# Designing a minibinder against a bacterial YbjN domain-containing protein

Target sequence: MLKPLLMSAVLLAATGTLSAAEIVDAKDPEKIRQLAQGYGSATLTTDSVGDPMIRGRIDGTGYTIMFYGCSQNLNCKNIQFTSAWQTNGQYTLEDMNQWNRVARFGKAYLDDEGDPVLEMNVNLDFGVTGRNLDDTLDWWRVALLKFRSEVLTK

Starting binder sequence: NKEKFEKIALKLQKIFADGDDSDDLEKKLKAVKEAAKYVKKQITDDDKEDIIELFLFLVDFFLNN

Predicted starting complex, target first:
Amino acid sequence: MLKPLLMSAVLLAATGTLSAAEIVDAKDPEKIRQLAQGYGSATLTTDSVGDPMIRGRIDGTGYTIMFYGCSQNLNCKNIQFTSAWQTNGQYTLEDMNQWNRVARFGKAYLDDEGDPVLEMNVNLDFGVTGRNLDDTLDWWRVALLKFRSEVLTK
Amino acid sequence: NKEKFEKIALKLQKIFADGDDSDDLEKKLKAVKEAAKYVKKQITDDDKEDIIELFLFLVDFFLNN
Repeated sequence: MLKPLLMSAVLLAATGTLSAAEIVDAKDPEKIRQLAQGYGSATLTTDSVGDPMIRGRIDGTGYTIMFYGCSQNLNCKNIQFTSAWQTNGQYTLEDMNQWNRVARFGKAYLDDEGDPVLEMNVNLDFGVTGRNLDDTLDWWRVALLKFRSEVLTK
Repeated sequence: NKEKFEKIALKLQKIFADGDDSDDLEKKLKAVKEAAKYVKKQITDDDKEDIIELFLFLVDFFLNN
């Protein structure tokens, strides 16, 4: 039965190709959640003004995606990845600055409680390819891993 | 507003980030209790429904992920 095998192979290749060429933006939060689900759990909800919000986890680290540039809670333009850690005040502004000088993705700062925050803002207005956004999520994963392993050592 | 909501979400994330994968029920209950005490201090009549829904959502995420 050669036809079923050939049909399956062609279908898999076609779906992969179409996925890579797809244009994605912040108007489709569920699509962004689906891409995020490739890196760990991801659940879509809304924030206090009704804008989309995604809660996710990558390699044991929780993070949030907030949606910005929205019109009536729809047609959002930008997203913001954020993760934060509760600490004992041992991290300094100089620790954050050393990260910020060398890291290409993710800015770091101390919040009002002196706790580290890693944040990455991504413009999605006018769309990107699905592969581009997937790669952006992988850079977020890498940034989280490096921040935890190289900065949050105290 | 959206900024206050963000700060509360990050604080709850920090409280739940204990990372304890053991079935230590006492640690899990301590985290939920700490989160509830924090939420109680933050809510007002104007934002109570949103903040409570955020809390319940994050508790569910914590217990299932």

Every structure and every effect on binding described here is a computer prediction, not a measurement.

## Binder helices 1 and 3

What does F5M, in helix 1 of the starting binder, do?

Predicted binding is weaker. F5 rests against target D47, S48 and M53, whereas methionine keeps only S48. Binder N1 also loses its backbone hydrogen bond to target S48, and binder K7 its salt bridge to target D112. A flexible chain probably covers this surface less well than a flat ring. The starting sequence remains the working design.

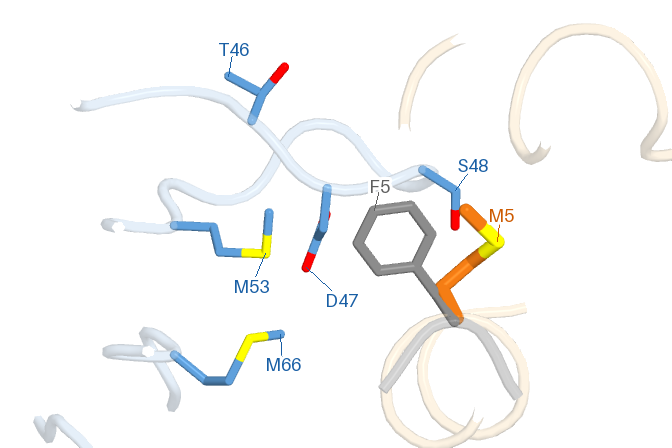
F5M beside target D47, S48 and M53, with the old side chain in gray, the new one in orange and target residues in blue. These views use one predicted model apiece and draw its polar contacts as dashes; a bond that most other predictions lack is treated as absent in the text.

How does the binder respond to L10I, also in helix 1?

Predicted affinity decreases sharply, so L10 stays. Leucine lies against target T82, but the variant cannot be placed reliably on the target. Isoleucine is the same size, branches closer to the backbone and favors helices less, so shape or helix stability may be responsible.

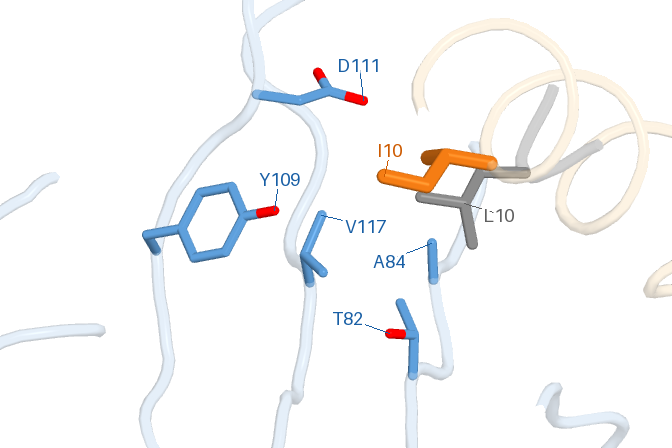
L10I with target T82, A84 and V117.

In helix 3, what follows from F57L?

The variant has far weaker predicted binding and is set aside. F57 covers target T43, T45 and R55, while no dependable binding arrangement emerges with leucine. The shorter side chain may be unable to span these strand residues.

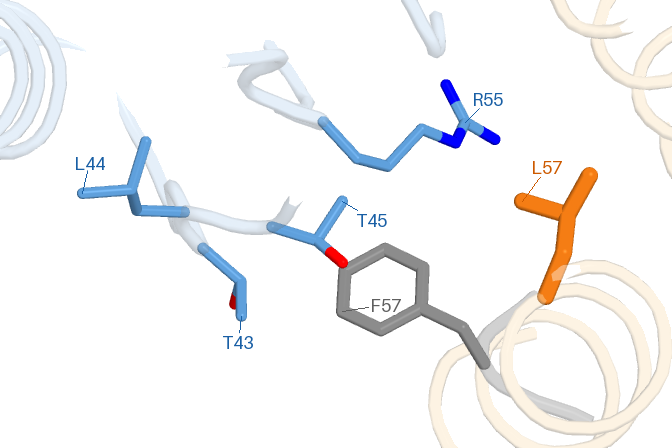
F57L near target T43, T45 and R55, with the variant overlaid on the earlier design's pose.

What is the effect of E6L in helix 1?

It brings a large decrease in predicted affinity, and E6 is retained. Glutamate hydrogen-bonds to target Y68 and Q80, which a leucine side chain cannot do. The variant's placement is uncertain, but a hydrocarbon plausibly suits these polar neighbors poorly.

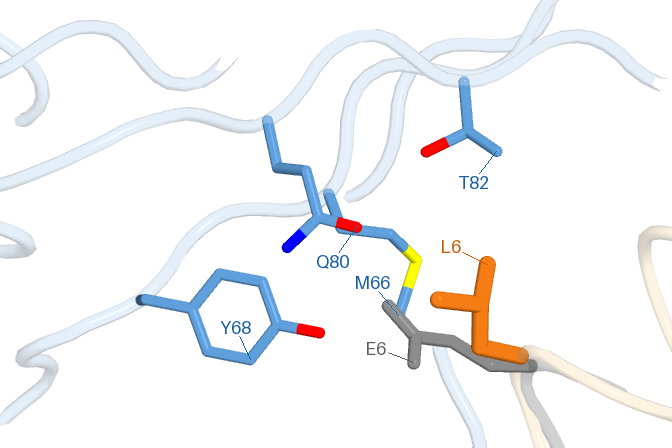
E6L with target M66, Y68 and Q80.

Back in helix 3, how does F57Y fare?

Predicted binding is much weaker, and the working design keeps F57. Tyrosine preserves the ring that meets target T43, T45 and R55, yet gives no trustworthy model of the complex. Its hydroxyl may be hard to accommodate on a rigid ring, though there are no contacts to confirm this.

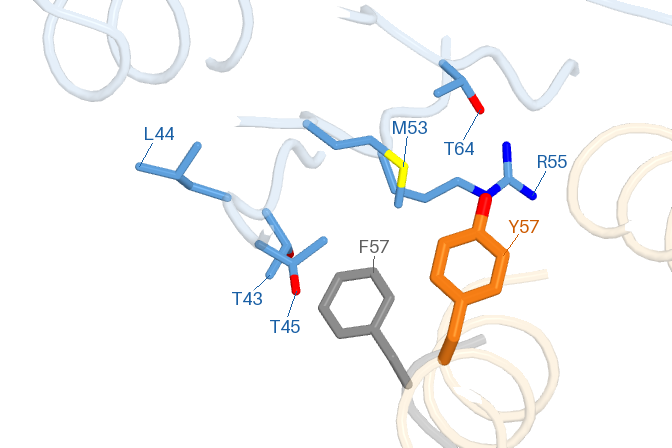
F57Y superimposed on the earlier design's pose, beside target T43, T45, M53 and R55.

## The binder's C-terminus and hydrophobic face

What happens with N65P, at the binder's C-terminus?

Predicted affinity decreases, so N65 stays. Asparagine touches and hydrogen-bonds to target S41, and its backbone bonds to target R57. Proline, lacking both a polar side chain and a backbone NH, only grazes target R55 and R57. Target R55 also gains binder D60 and N64 as partners while losing binder Q13, an exchange that apparently fails to compensate.

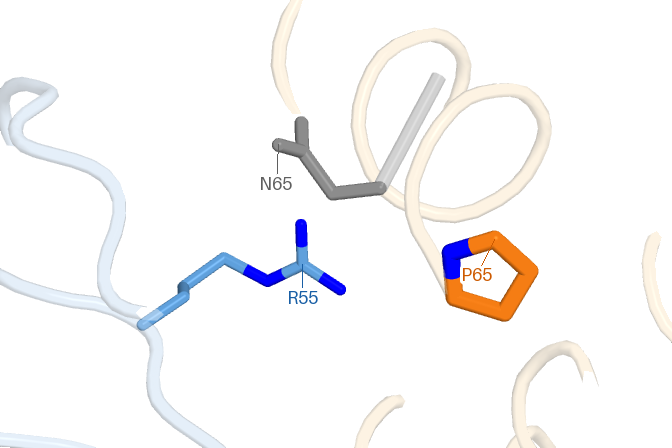
N65P near target R55, with the old binder overlaid on the new pose.

How does F5L compare with the working design?

Its predicted binding is far weaker, and it is discarded. The variant has no reliable placement to compare with the ring's contacts at target D47, S48 and M53. Taken with F5M, this suggests that the site needs the breadth of phenylalanine as well as its hydrophobicity.

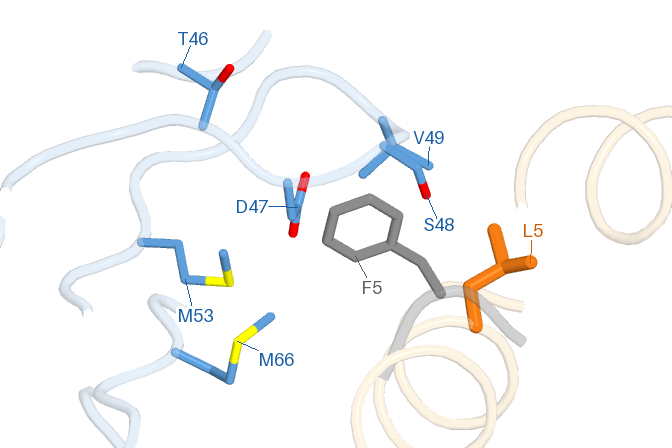
F5L with target D47, S48 and M53.

What does L58F do in helix 3?

Predicted affinity increases greatly, and this variant becomes the working design. Both side chains lie against target R55, but an aromatic ring may suit arginine's flat, charged group better.

Helix 1 changes its contacts too. Binder L10 trades target T82 for A84 and V117, and binder E6 settles against target Y68 while losing its hydrogen bond to Q80. Some of the gain may therefore come from the more hydrophobic surroundings of L10.

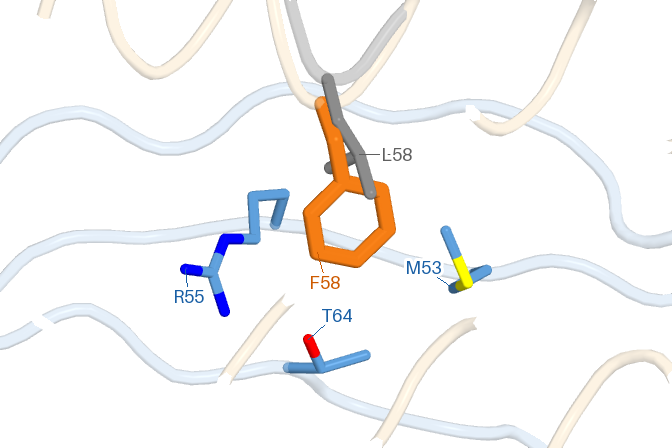
L58F with target M53, R55 and T64.

## The binder's acidic residues and the patch around target G56

With F58 in place, what comes of E6D?

Predicted binding is essentially unchanged, and E6 is kept. The shorter aspartate gives up the hydrogen bond to target Y68, touches M66 and sits near the like charge of D47. New interactions elsewhere, including a salt bridge from binder D21 to target R148, may offset those costs. Set beside E6L, this hints that polarity matters more than the particular bond to Y68.

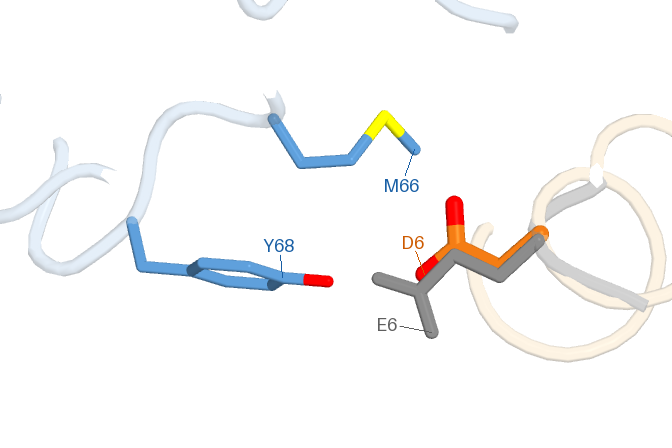
E6D with target M66 and Y68.

Near the end of helix 3, how does F61M perform?

Weaker predicted binding rules it out. F61 spreads across target S41, T43, R55, G56 and R57, while methionine reaches only T43 and R55. Because target G56 has no side chain, it probably leaves a flat surface that a ring covers well.

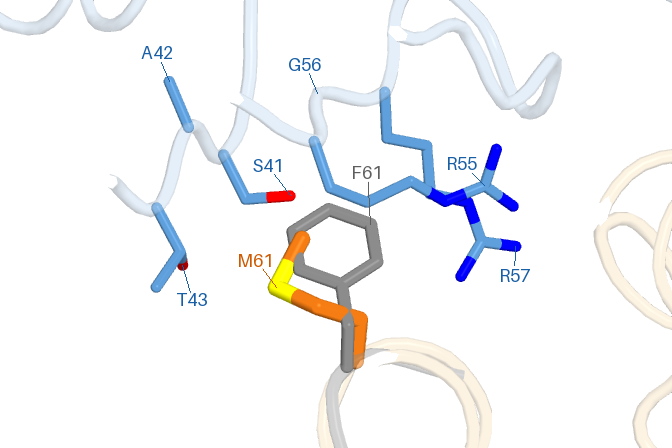
F61M with target S41, T43, R55, G56 and R57.

What does D21E, in helix 1, change?

Predicted affinity stays about level, and the mutation is not adopted. Binder D21 forms a salt bridge with target R57 in the working design, whereas glutamate finds no lasting partner. That bridge seems to contribute little, as is common for ion pairs exposed to water.

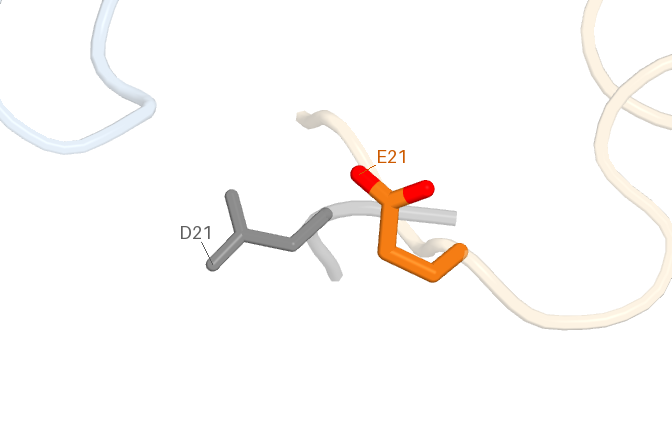
D21E with the old binder overlaid on the new pose and no target residue near enough to draw.

What is the result of F61G?

Predicted affinity decreases, leaving the working design as it was. Glycine makes no persistent contact with the patch around target G56, and binder F57 loses touch with target M53, although binder L54 now meets it. The missing ring is the likely cause, and glycine may also loosen the helix.

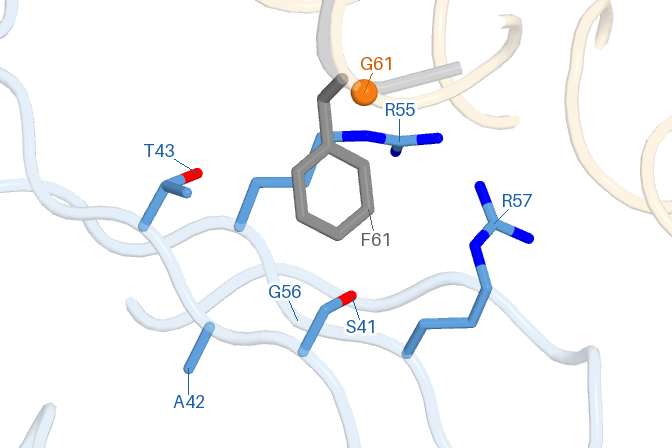
F61G beside target T43, R55, G56 and R57.

And what of F61Y at the same position?

Predicted binding is weaker here too, so F61 remains. Tyrosine still lies over target T43, R55, G56 and R57, and it adds hydrogen bonds to the S41 side chain and the backbones of S41 and R57. Those bonds may not repay the cost of stripping water from the hydroxyl; the contacts alone do not explain the loss.

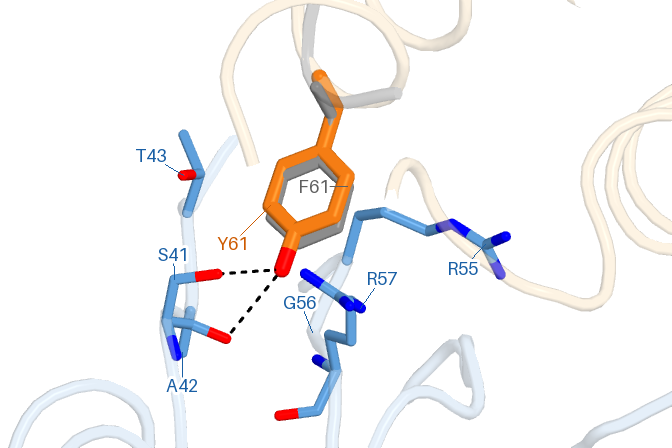
F61Y beside target S41, T43, G56 and R57.

## Around target Q86, W85 and T45

How does I15V in helix 1 turn out?

There is no appreciable change in predicted affinity, and I15 stays. Both side chains merely brush target Q86, so removing a methyl group probably matters little. The variant gains a backbone hydrogen bond from binder D20 to target R57 and a salt bridge from binder D21 to target R148, without evident benefit.

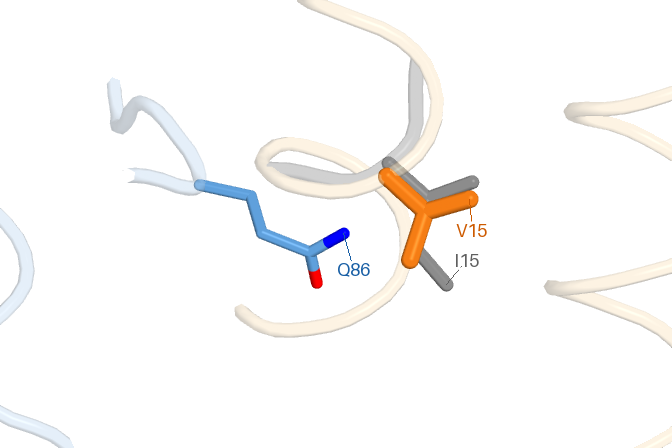
I15V next to target Q86.

Further along that helix, what does A17G do?

Predicted binding holds roughly steady, and the working design keeps A17. Alanine's methyl group meets target W85, whereas glycine only skims R55 and G62. Binder Q13 comes to rest against target R55 and Y63 but loses its hydrogen bond to T64. Either the alanine contact is minor or these adjustments balance its loss.

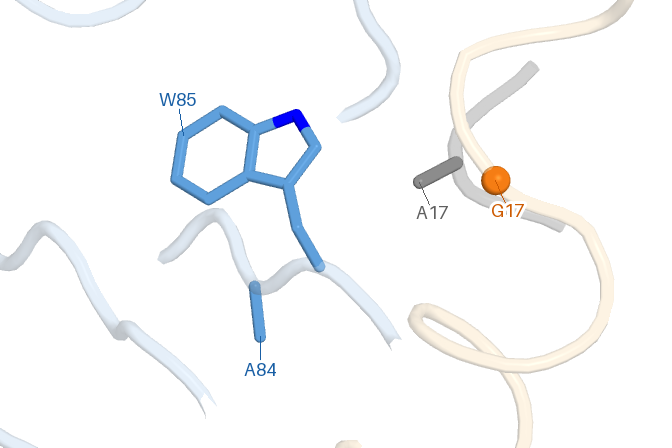
A17G with target A84 and W85.

What happens when the binder carries F57R?

Predicted affinity is about the same, so the mutation is not carried forward. In the working design, F57 covers target T43, T45, M53 and R55. Arginine instead runs along target T45 and T46 and hydrogen-bonds to both. Binder D20 and D21 gain salt bridges to target R57 and R148, respectively, while some interactions with target S41 disappear.

A long polar side chain can apparently substitute for the ring through different interactions. Leucine and tyrosine were tested before L58F, however, so the comparison with them is imperfect.

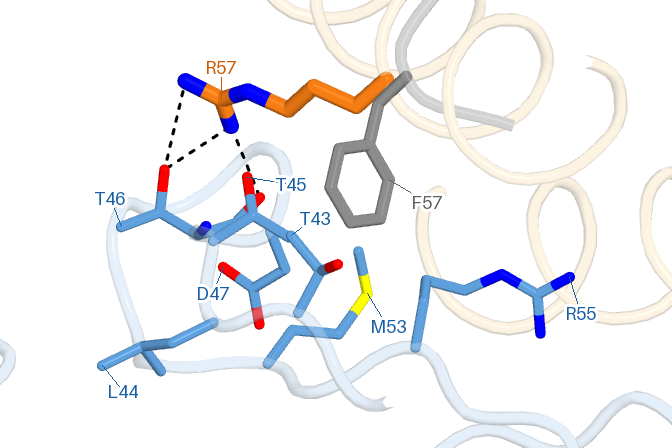
F57R with target T43, T45, T46, M53 and R55.

## Helix 1 against the target's strands

What is the effect of Q13M?

Predicted binding is stronger, and the mutation joins L58F in the working design. Q13 hydrogen-bonds to target R55 and T64 and touches T82. Methionine forgoes those bonds and nestles against target Y63, T64, T82 and S83. It probably fills this space without the cost of burying a polar amide. New salt bridges from binder D20 to target R55 and from binder D21 to target R148 may also help.

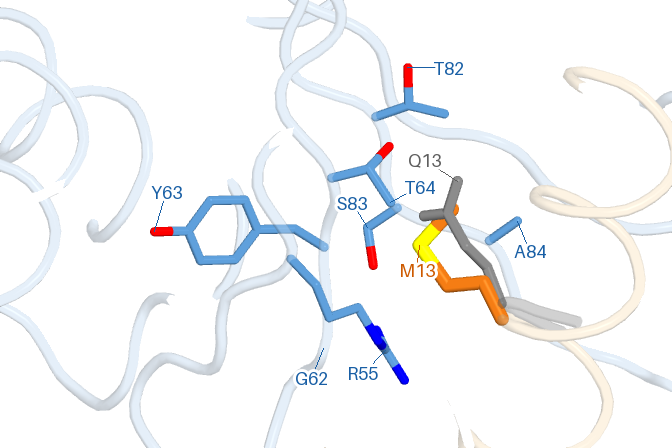
Q13M with target R55, Y63, T64, T82 and S83.

At the start of helix 1, how does K2R fare?

Predicted affinity decreases, and K2 is retained. Both residues form salt bridges with target D47 and D51, hydrogen-bond to the F67 backbone and touch V49 and Y68. Arginine leans against D51 in place of D47, and binder D20 loses its salt bridge to target R55. The bulkier charged group may fit less comfortably, but such similar contacts offer no clear explanation.

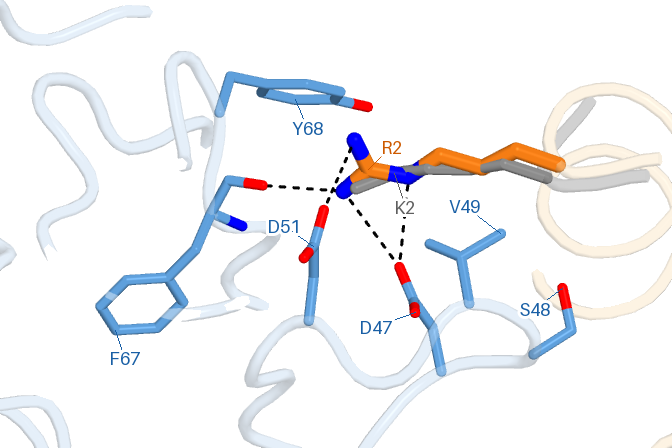
K2R with target D47, V49, D51, F67 and Y68.

## The interface as a whole

The best design overall carries Q13M and L58F, and its predicted binding is far stronger than that of the starting binder. Its interface is modelled with confidence.

Final binder sequence: NKEKFEKIALKLMKIFADGDDSDDLEKKLKAVKEAAKYVKKQITDDDKEDIIELFLFFVDFFLNN

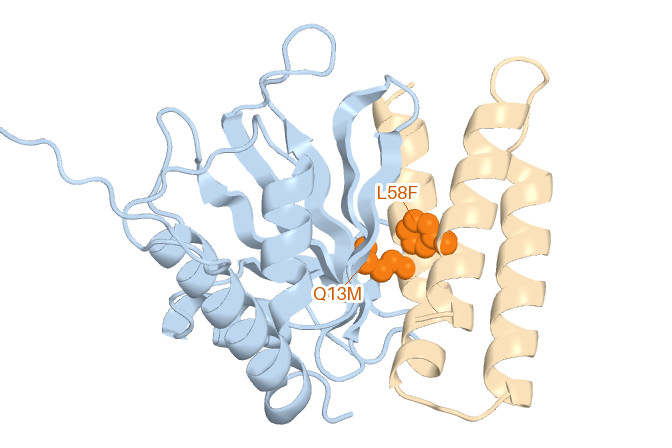
The final complex, with the target in pale blue, the binder in pale orange and the side chains changed by Q13M and L58F as orange spheres.

On helix 3, the predictions favor phenylalanine at binder positions 57, 58 and 61, gathered around target R55 and covering the neighboring strand surface. Arginine is a tolerated alternative at binder position 57. Beyond the helix, asparagine is preferred to proline at position 65, beside target S41 and R57.

On helix 1, they favor hydrophobic side chains of particular shapes: F5 against target D47, S48 and M53, L10 against target A84 and V117, and M13 among target Y63, T64, T82 and S83. Around these, they prefer lysine at binder position 2, facing target D47 and D51, and an acidic residue at position 6. Binder K11 pairs with target E113, and binder K14 with target D111, E113 and D115, although no variant tests either lysine. Binder positions 15, 17 and 21 tolerate the small changes tried.

The predictions disfavor methionine or leucine at binder position 5, leucine at 6, isoleucine at 10, leucine or tyrosine at 57, and methionine, glycine or tyrosine at 61. Even a conservative mutation such as K2R can lower predicted affinity, and on this surface a close fit appears to be a better guide than added hydrogen bonds.